Researcher: The target is a JAB domain-containing protein from Pseudomonadota.
Target sequence: MQLFISSAMLAELQQLALAAVPQEVCGILFGSAGRVWSYRSAPNVAADPRCHFEIDPAILIAAERDQRRGGEPIAGYYHSHPNGPVKPSPTDAGSAAPDGRLWLILNGQDAAAWHAVENGEIYGRFNAIPLDCTGAKGQTAAE
Starting binder sequence, our first parent sequence: MSRRHPTWLRLAAKALARMLREFIEENPEETDLEEVFRKVFREFYKKYLPDEDEEEIYRMLYEIFKEHDDSEGFEKILKGR

The predicted pose of the binder on its target:
Amino acid sequence: MQLFISSAMLAELQQLALAAVPQEVCGILFGSAGRVWSYRSAPNVAADPRCHFEIDPAILIAAERDQRRGGEPIAGYYHSHPNGPVKPSPTDAGSAAPDGRLWLILNGQDAAAWHAVENGEIYGRFNAIPLDCTGAKGQTAAE
Amino acid sequence: MSRRHPTWLRLAAKALARMLREFIEENPEETDLEEVFRKVFREFYKKYLPDEDEEEIYRMLYEIFKEHDDSEGFEKILKGR
Repeated sequence: MQLFISSAMLAELQQLALAAVPQEVCGILFGSAGRVWSYRSAPNVAADPRCHFEIDPAILIAAERDQRRGGEPIAGYYHSHPNGPVKPSPTDAGSAAPDGRLWLILNGQDAAAWHAVENGEIYGRFNAIPLDCTGAKGQTAAE
Repeated sequence: MSRRHPTWLRLAAKALARMLREFIEENPEETDLEEVFRKVFREFYKKYLPDEDEEEIYRMLYEIFKEHDDSEGFEKILKGR
């Protein structure tokens, strides 16, 4: 339906993206029920981080393990497109399971949120979702 | 329909695939597919995941390469794609 993320957090992510230009940044978003309340930056381990992102596998696995042990729920992922539109690529679609997690794509000026779903409109995987930045930061997800 | 491998595993597999393609480009004489995978996986594991169960991670990633929907298997990946 909607992604709720505080304007302060989105501004922080956009500043990270700006500071890294021309390289892409990436990381994990934490939250639940369409609300994101925290994130973790991850090293972009791609061979050419100007054109691609690869989230450090150690960060990916640690986050999944922590969630299984009662830690923060994973809402999804983010990465930046410094010189391109804020929409998913065919490569993003190949990487996304249809698990309902969000993919936040951004640069210093723009941001767009996408749900990874079965039979999505974009490359068979993604549907755009409205991004709402007026919500309070750190709201606890419903259980 | 695609297999239900989780996103984190698919993302990890893409990093391993890049390392496989780089290894093959640098070592064209290495033609044993399974040996190449084991060598490159060992480097990947040591670099990114040394605290994880090596055998479990190996099996999970190998399954993706074998059964990935947009791949014809190892040979397609090892041909530099």
Every structure and every verdict below is computed, and no laboratory measurement stands behind any of them.

Researcher: Does changing Arg18 to Leu in helix 1, together with Leu49 to Val in the loop after helix 2, disrupt the binder's association with the target?

Modeller: Yes, association is predicted to be disrupted, so the parent sequence stays. In the parent, Arg18 forms a salt bridge with the target's Glu54, hydrogen-bonds to the backbone of Val45 and packs against Ala47. Leu18 keeps only packing, on Ala46 and Glu54. Val49 still reaches the target's Ile61 but loses Pro57. The binder's Lys14 picks up a salt bridge with Glu54, which doesn't rescue the design. A likely reason is that leucine has no charge to offer a glutamate, though the two changes can't be separated here.

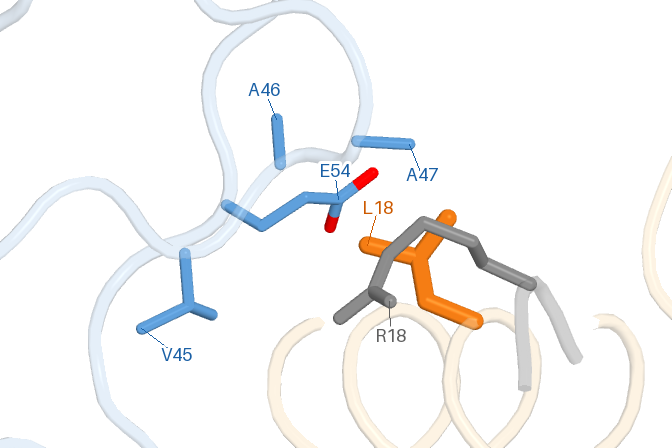
Arg18 to Leu, with the old side chain in gray, the new one in orange and the target's Val45, Ala46, Ala47 and Glu54 in blue. Dashes in these pictures mark polar contacts in a single prediction; some don't hold up in repeat predictions, and the text doesn't count them.

Researcher: Evaluate how His5 to Tyr, near the start of the chain, and Glu52 to Asp, in the loop after helix 2, affect the parent sequence.

Modeller: This design probably underperforms the parent, which is kept. Position 5 only grazes the target's Ala97 with either residue. The visible difference is at position 52: Glu52 packs on Ile61 and forms a salt bridge with Arg65, while Asp52 makes just a slight contact with Arg65. Aspartate carries the same charge on a shorter side chain, so it may simply fall short.

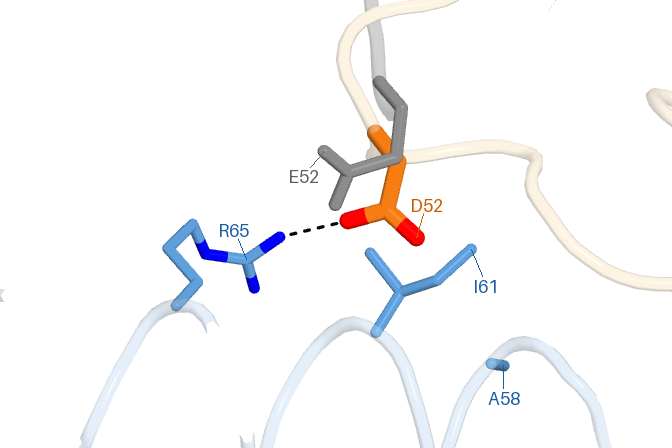
Glu52 to Asp, beside the target's Ala58, Ile61 and Arg65.

Researcher: Rate Arg10 to Tyr and Ala15 to Gln, both in helix 1, as modifications to the binder's binding.

Modeller: Harmful, most likely, and by a large margin; the parent sequence stays. Arg10 packs on the target's Ser95, Ala96 and Ala97, even though it sits near a like charge, Arg125. Ala15 lightly touches Glu54 and Pro57. With both changes, the model no longer places the binder reliably, so there are no new contacts to interpret. One or both of the bulky new side chains may not fit, but the prediction doesn't say which.

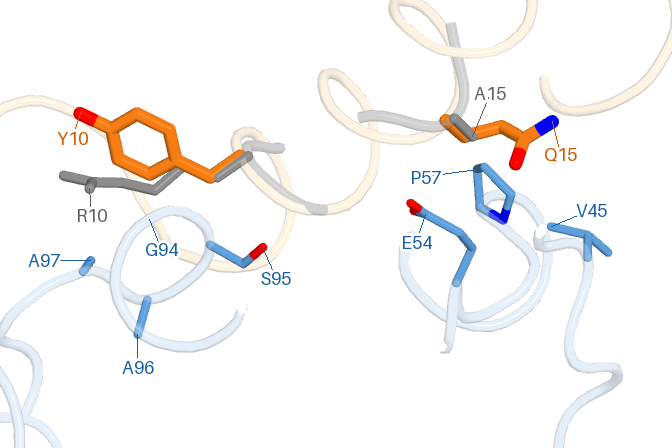
Arg10 to Tyr and Ala15 to Gln, with the target's Val45, Glu54, Pro57, Gly94, Ser95, Ala96 and Ala97.

Researcher: Does changing Leu11 to Met and Ala15 to Ser, again in helix 1, disrupt association?

Modeller: No, association is predicted to be promoted, and this design becomes the parent sequence. Leu11 packs on the target's Leu60, Tyr77 and Ser95. Met11 keeps all three and adds Phe53 and Trp103. Ser15 gains a hydrogen bond to Glu54, where alanine had only a faint contact. Methionine is long, flexible and nonpolar, which plausibly suits a pocket lined with aromatic residues. The two changes arrive together, so the credit is shared.

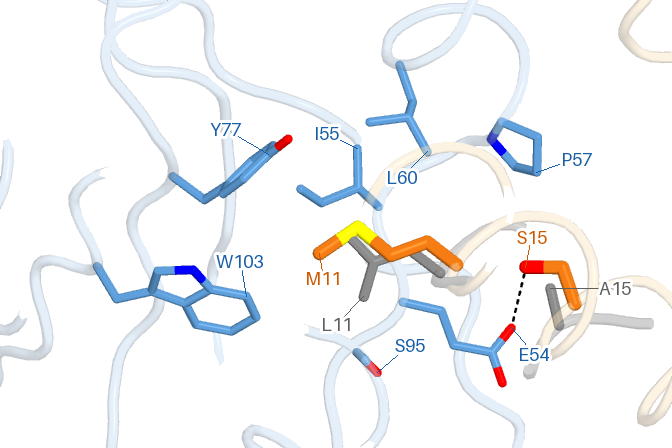
Leu11 to Met and Ala15 to Ser, with the target's Glu54, Ile55, Pro57, Leu60, Tyr77, Ser95 and Trp103.

Researcher: With Met11 and Ser15 now in the parent, evaluate how Arg3 to Thr, near the start of the chain, and Asp51 to Gly, in the loop after helix 2, compare.

Modeller: This design probably matches the parent sequence, which is kept. Arg3 lightly touches the target's Pro98 and Glu118, and Thr3 retains only the Pro98 contact. Asp51 forms a salt bridge with Arg65 that glycine cannot make. A neighboring salt bridge, from Glu52 to the target's Arg68, disappears as well. The contacts don't explain why these losses seem to cost so little.

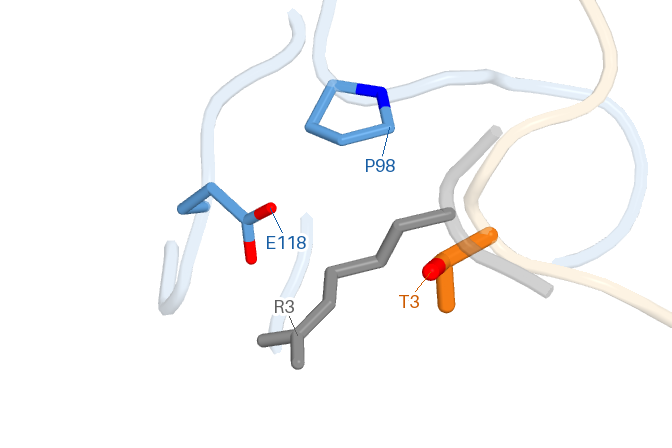
Arg3 to Thr, near the target's Pro98 and Glu118.

Researcher: Rate a single change, Tyr48 to Val, in helix 2.

Modeller: Harmful, most likely, so the parent sequence stands. Tyr48 packs on the target's Pro57 and Ala58. Val48 gives up both and packs on Ile61 instead. Because nothing else changes, the predicted loss belongs to this position. Valine is nonpolar but much smaller than tyrosine, so it probably covers less of the surface.

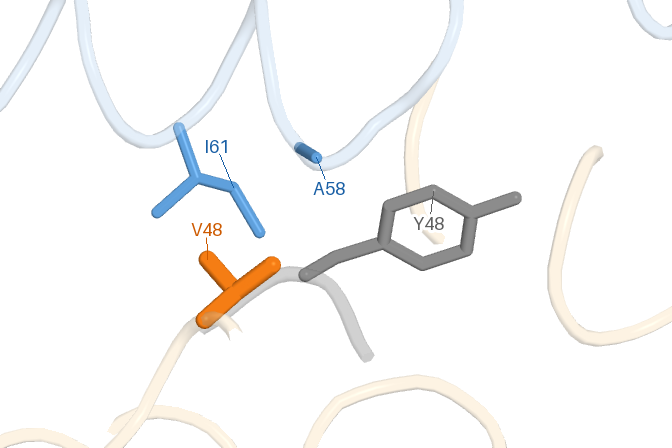
Tyr48 to Val, with the old binder laid onto the new pose and the target's Ala58 and Ile61 drawn.

Researcher: Does Glu52 to Tyr, also made alone, disrupt association? It takes a negative charge away from a spot near arginines.

Modeller: No, association is predicted to be promoted, and Tyr52 joins the parent sequence. Glu52 packs on the target's Ile61 and forms salt bridges with Arg65 and Arg68. Tyr52 swaps these for packing and a hydrogen bond, both with Arg68. Around it, the binder's Tyr48 gains packing on Ile61 and a hydrogen bond from its own backbone to Arg65, and Asp51 gains a salt bridge with Arg69. Tyrosine can offer an arginine both an aromatic face and a polar hydroxyl, which may make up for the lost charge.

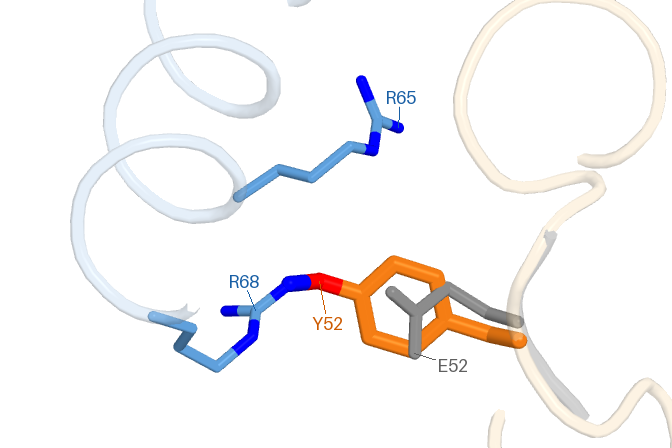
Glu52 to Tyr, with the old binder laid onto the new pose and the target's Arg65 and Arg68 drawn.

Researcher: Evaluate how Lys14 to His in helix 1 and Tyr48 to Glu in helix 2 affect this new parent.

Modeller: The design probably underperforms the parent sequence, which stays. Lys14 hydrogen-bonds to the target's Ser95 and to the backbone of Thr91, whereas His14 only brushes Glu54 and Thr91. Glu48 still packs on Pro57 and Ala58 but loses Ile61 and the backbone hydrogen bond to Arg65. Asp51 also loses its salt bridge with Arg65. A charged side chain is probably a poor match for the nonpolar patch under position 48, though the histidine may share the blame.

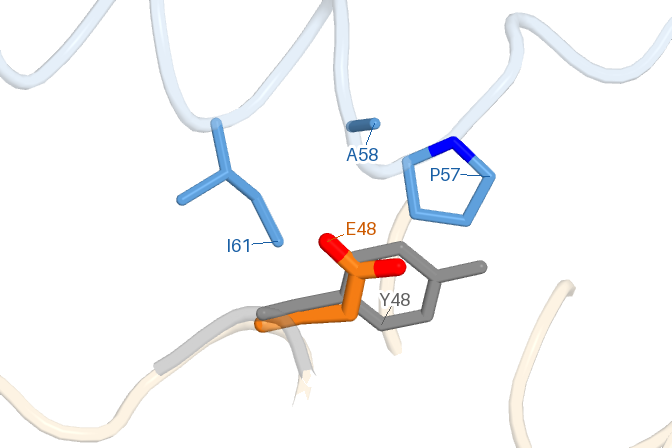
Tyr48 to Glu, with the target's Pro57, Ala58 and Ile61.

Researcher: Rate Arg4 to Lys, near the start of the chain, with Arg18 to Tyr in helix 1.

Modeller: Harmful, most likely, and severely so; the parent sequence is unchanged. Position 4 has no lasting contact with the target before or after. Arg18 packs on the target's Val45, Ala47 and Glu54, with a salt bridge to Glu54 and a hydrogen bond to the backbone of Val45. Tyr18 retains only packing on Glu54. As with leucine at this position, the positive charge is gone, which probably matters beside a glutamate.

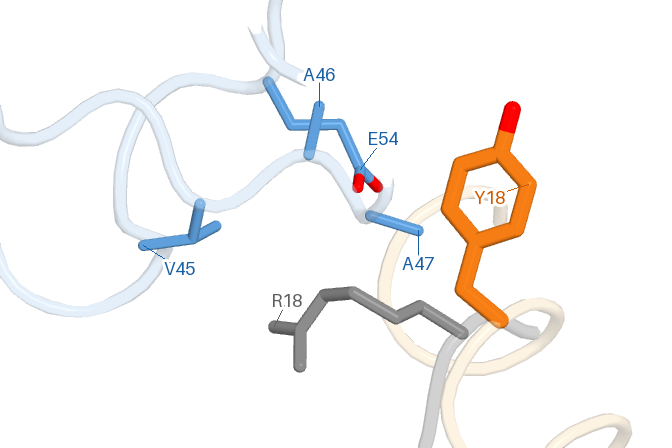
Arg18 to Tyr, with the target's Val45, Ala46, Ala47 and Glu54.

Researcher: Does changing Arg10 to Ala in helix 1 and Phe44 to Tyr in helix 2 disrupt association?

Modeller: Yes, association is predicted to be strongly disrupted, and the parent sequence remains. Arg10 packs on the target's Ser95, Ala96 and Ala97 and hydrogen-bonds to the backbone of Ala96. Ala10 scarcely meets Ser95. Position 44 packs on Pro57 with either residue. Alanine is probably too short to replace arginine's reach, but the pairing leaves some doubt about Tyr44.

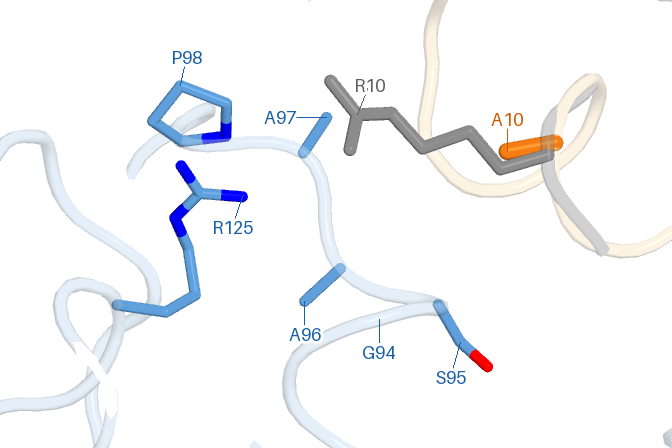
Arg10 to Ala, with the target's Gly94, Ser95, Ala96, Ala97, Pro98 and Arg125.

Researcher: Evaluate how Met11 to Tyr and Ser15 to Asn, both in helix 1, compare with the parent.

Modeller: This design probably underperforms the parent sequence by a wide margin, so Met11 and Ser15 stay. Met11 packs on the target's Phe53, Leu60, Tyr77 and Trp103, and Ser15 hydrogen-bonds to Glu54. With both replaced, the predicted placement is too uncertain to read contacts from. A rigid aromatic ring may not fit where flexible methionine does, but asparagine could also contribute.

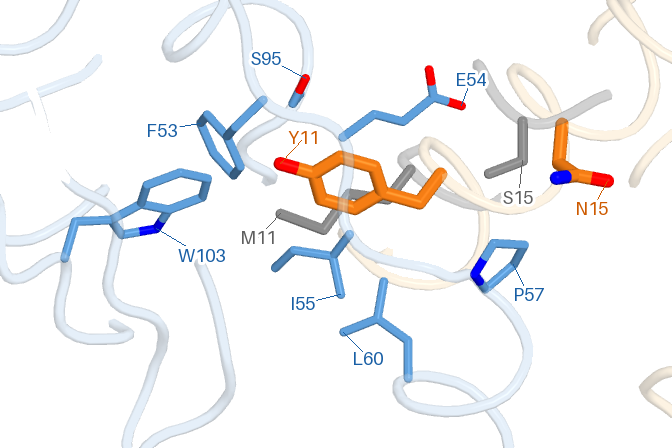
Met11 to Tyr and Ser15 to Asn, with the target's Phe53, Glu54, Ile55, Pro57, Leu60, Ser95 and Trp103.

Researcher: Rate Met1 to Ser, at the very start of the chain.

Modeller: Neutral, most likely, and the parent sequence is kept. Met1 packs on the target's Glu118 in the starting design, but it has no lasting contact in the current parent, and neither does Ser1. With no contact to lose, little change is expected.

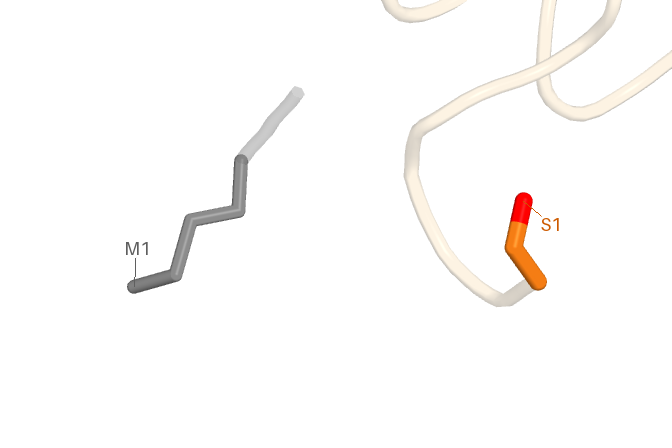
Met1 to Ser, with the old binder laid onto the new pose and no target residue close enough to draw.

Researcher: Does changing Thr7 to Met in helix 1 and Tyr52 to Asp in the loop after helix 2 disrupt association?

Modeller: Yes, and the predicted disruption is large; the parent sequence stays. Thr7 packs on the target's Tyr77 and hydrogen-bonds to Asp99 and to the backbone of Ala97. Met7 packs on Tyr77, Ala96 and Trp103 but makes neither hydrogen bond. Asp52 trades tyrosine's contacts with Arg68 for a salt bridge with Arg65. The binder's Met11 also loses its packing on Tyr77 and Trp103. Methionine can't hydrogen-bond as threonine does, which may explain part of the loss, but the two changes aren't separated.

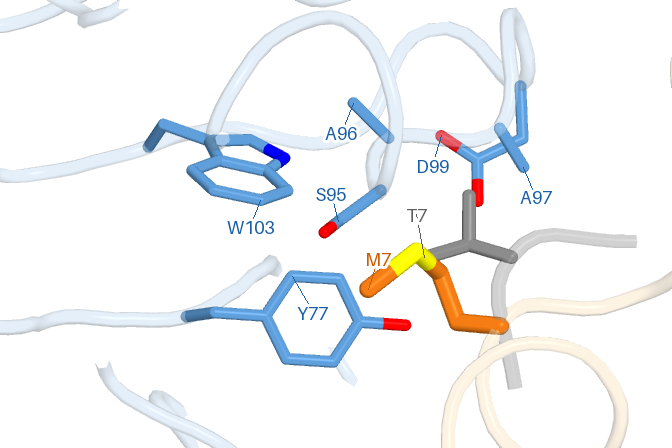
Thr7 to Met, with the target's Tyr77, Ser95, Ala96, Ala97, Asp99 and Trp103.

Researcher: Evaluate how Ala12 to Val in helix 1 and Val36 to Thr in helix 2 affect the parent.

Modeller: The design probably outperforms the parent sequence and replaces it. Ala12 has only faint contact with the target's Leu60 and Ile61, while Val12 packs properly on Ile61. Position 36 has no lasting contact with either residue. Asp51 also gains a salt bridge with Arg68. Valine's larger nonpolar side chain plausibly suits isoleucine, though any contribution from Thr36 can't be read from the contacts.

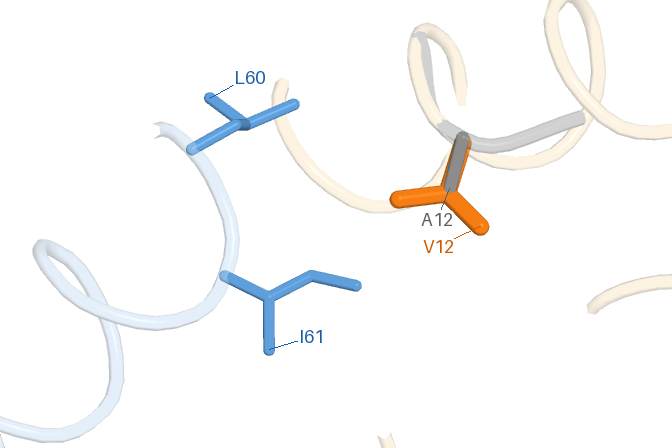
Ala12 to Val, with the target's Leu60 and Ile61.

Researcher: Rate Arg38 to Lys in helix 2 and Tyr62 to Phe in helix 3, made on the parent that now carries Val12 and Thr36.

Modeller: Harmful, most likely, so the parent sequence holds. Neither position has lasting contact with the target before or after. The one visible loss is the packing of the binder's Phe44 on Ile61. The contacts don't show how these distant changes would cause it.

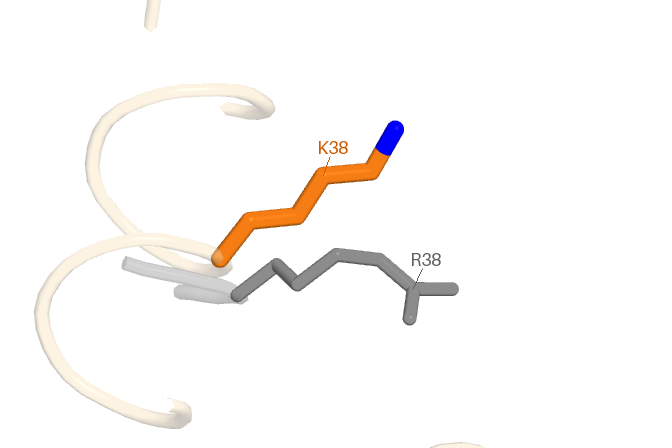
Arg38 to Lys, with no target residue close enough to draw.

Researcher: Does changing Glu26 to Lys in helix 1 and Asp69 to Pro in helix 4 disrupt association?

Modeller: No, association is predicted to be unaffected, and the parent sequence stays. Both positions lie away from the target with old and new residues alike. Tyr48 loses its packing on Pro57, yet the overall prediction barely moves, and the contacts don't say why.

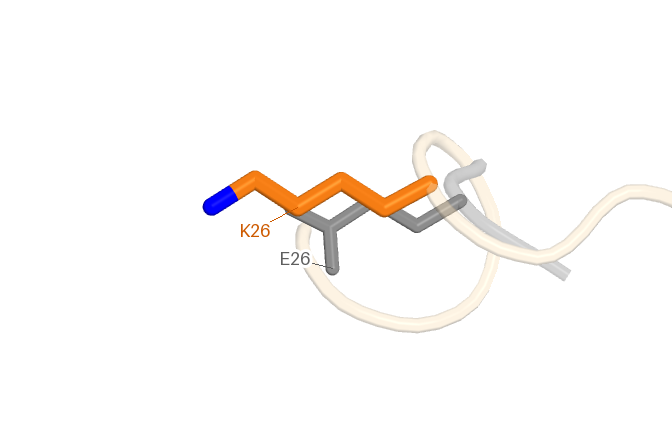
Glu26 to Lys, with no target residue close enough to draw.

Researcher: Which sequence comes out best overall?

Modeller: The current parent, carrying Met11, Val12, Ser15, Thr36 and Tyr52. It is predicted to be far better than the starting design.
Final binder sequence: MSRRHPTWLRMVAKSLARMLREFIEENPEETDLEETFRKVFREFYKKYLPDYDEEEIYRMLYEIFKEHDDSEGFEKILKGR

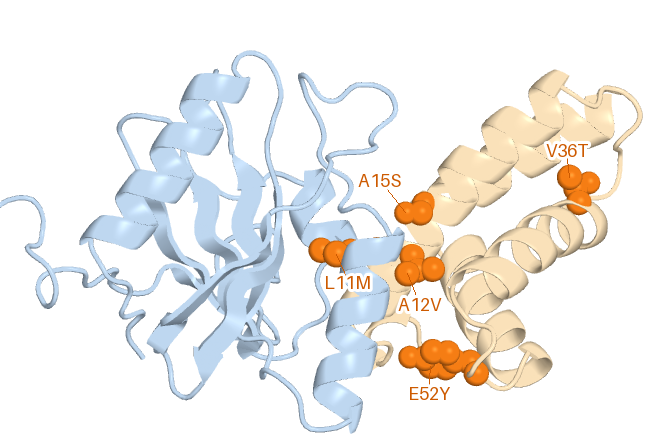
The whole final complex, with the target in pale blue, the binder in pale orange and the side chains that differ from the start as orange spheres.

Researcher: So what does this target want from a binder?

Modeller: The predictions favor a helix 1 that mixes polar anchors with nonpolar packing. Arg18 looks valuable beside the target's Glu54: leucine and tyrosine both fare worse there, each alongside another change. Arg10 is best kept for its reach along Ser95 to Ala97, despite the nearby Arg125. Thr7 offers hydrogen bonds that methionine lacks. Between these anchors, position 11 favors flexible, nonpolar methionine, position 12 favors valine against Ile61, and position 15 favors small serine near Glu54. Those three preferences come from paired changes, so they are less certain.

In helix 2, position 48 favors tyrosine's broad surface over Pro57, Ala58 and Ile61. Valine alone is predicted to be worse, and glutamate is worse in a pair. In the loop that follows, Tyr52 suits Arg68 better than glutamate does, on the evidence of a single change, and both designs with aspartate there do worse.

What to avoid is removing the arginines at 10 and 18, shrinking or charging position 48, or forcing tyrosine into position 11. A salt bridge isn't always decisive, since losing Asp51 seems to cost little in the design that tests it. Nor is distance from the target a guarantee of safety, as the changes at positions 38 and 62 suggest.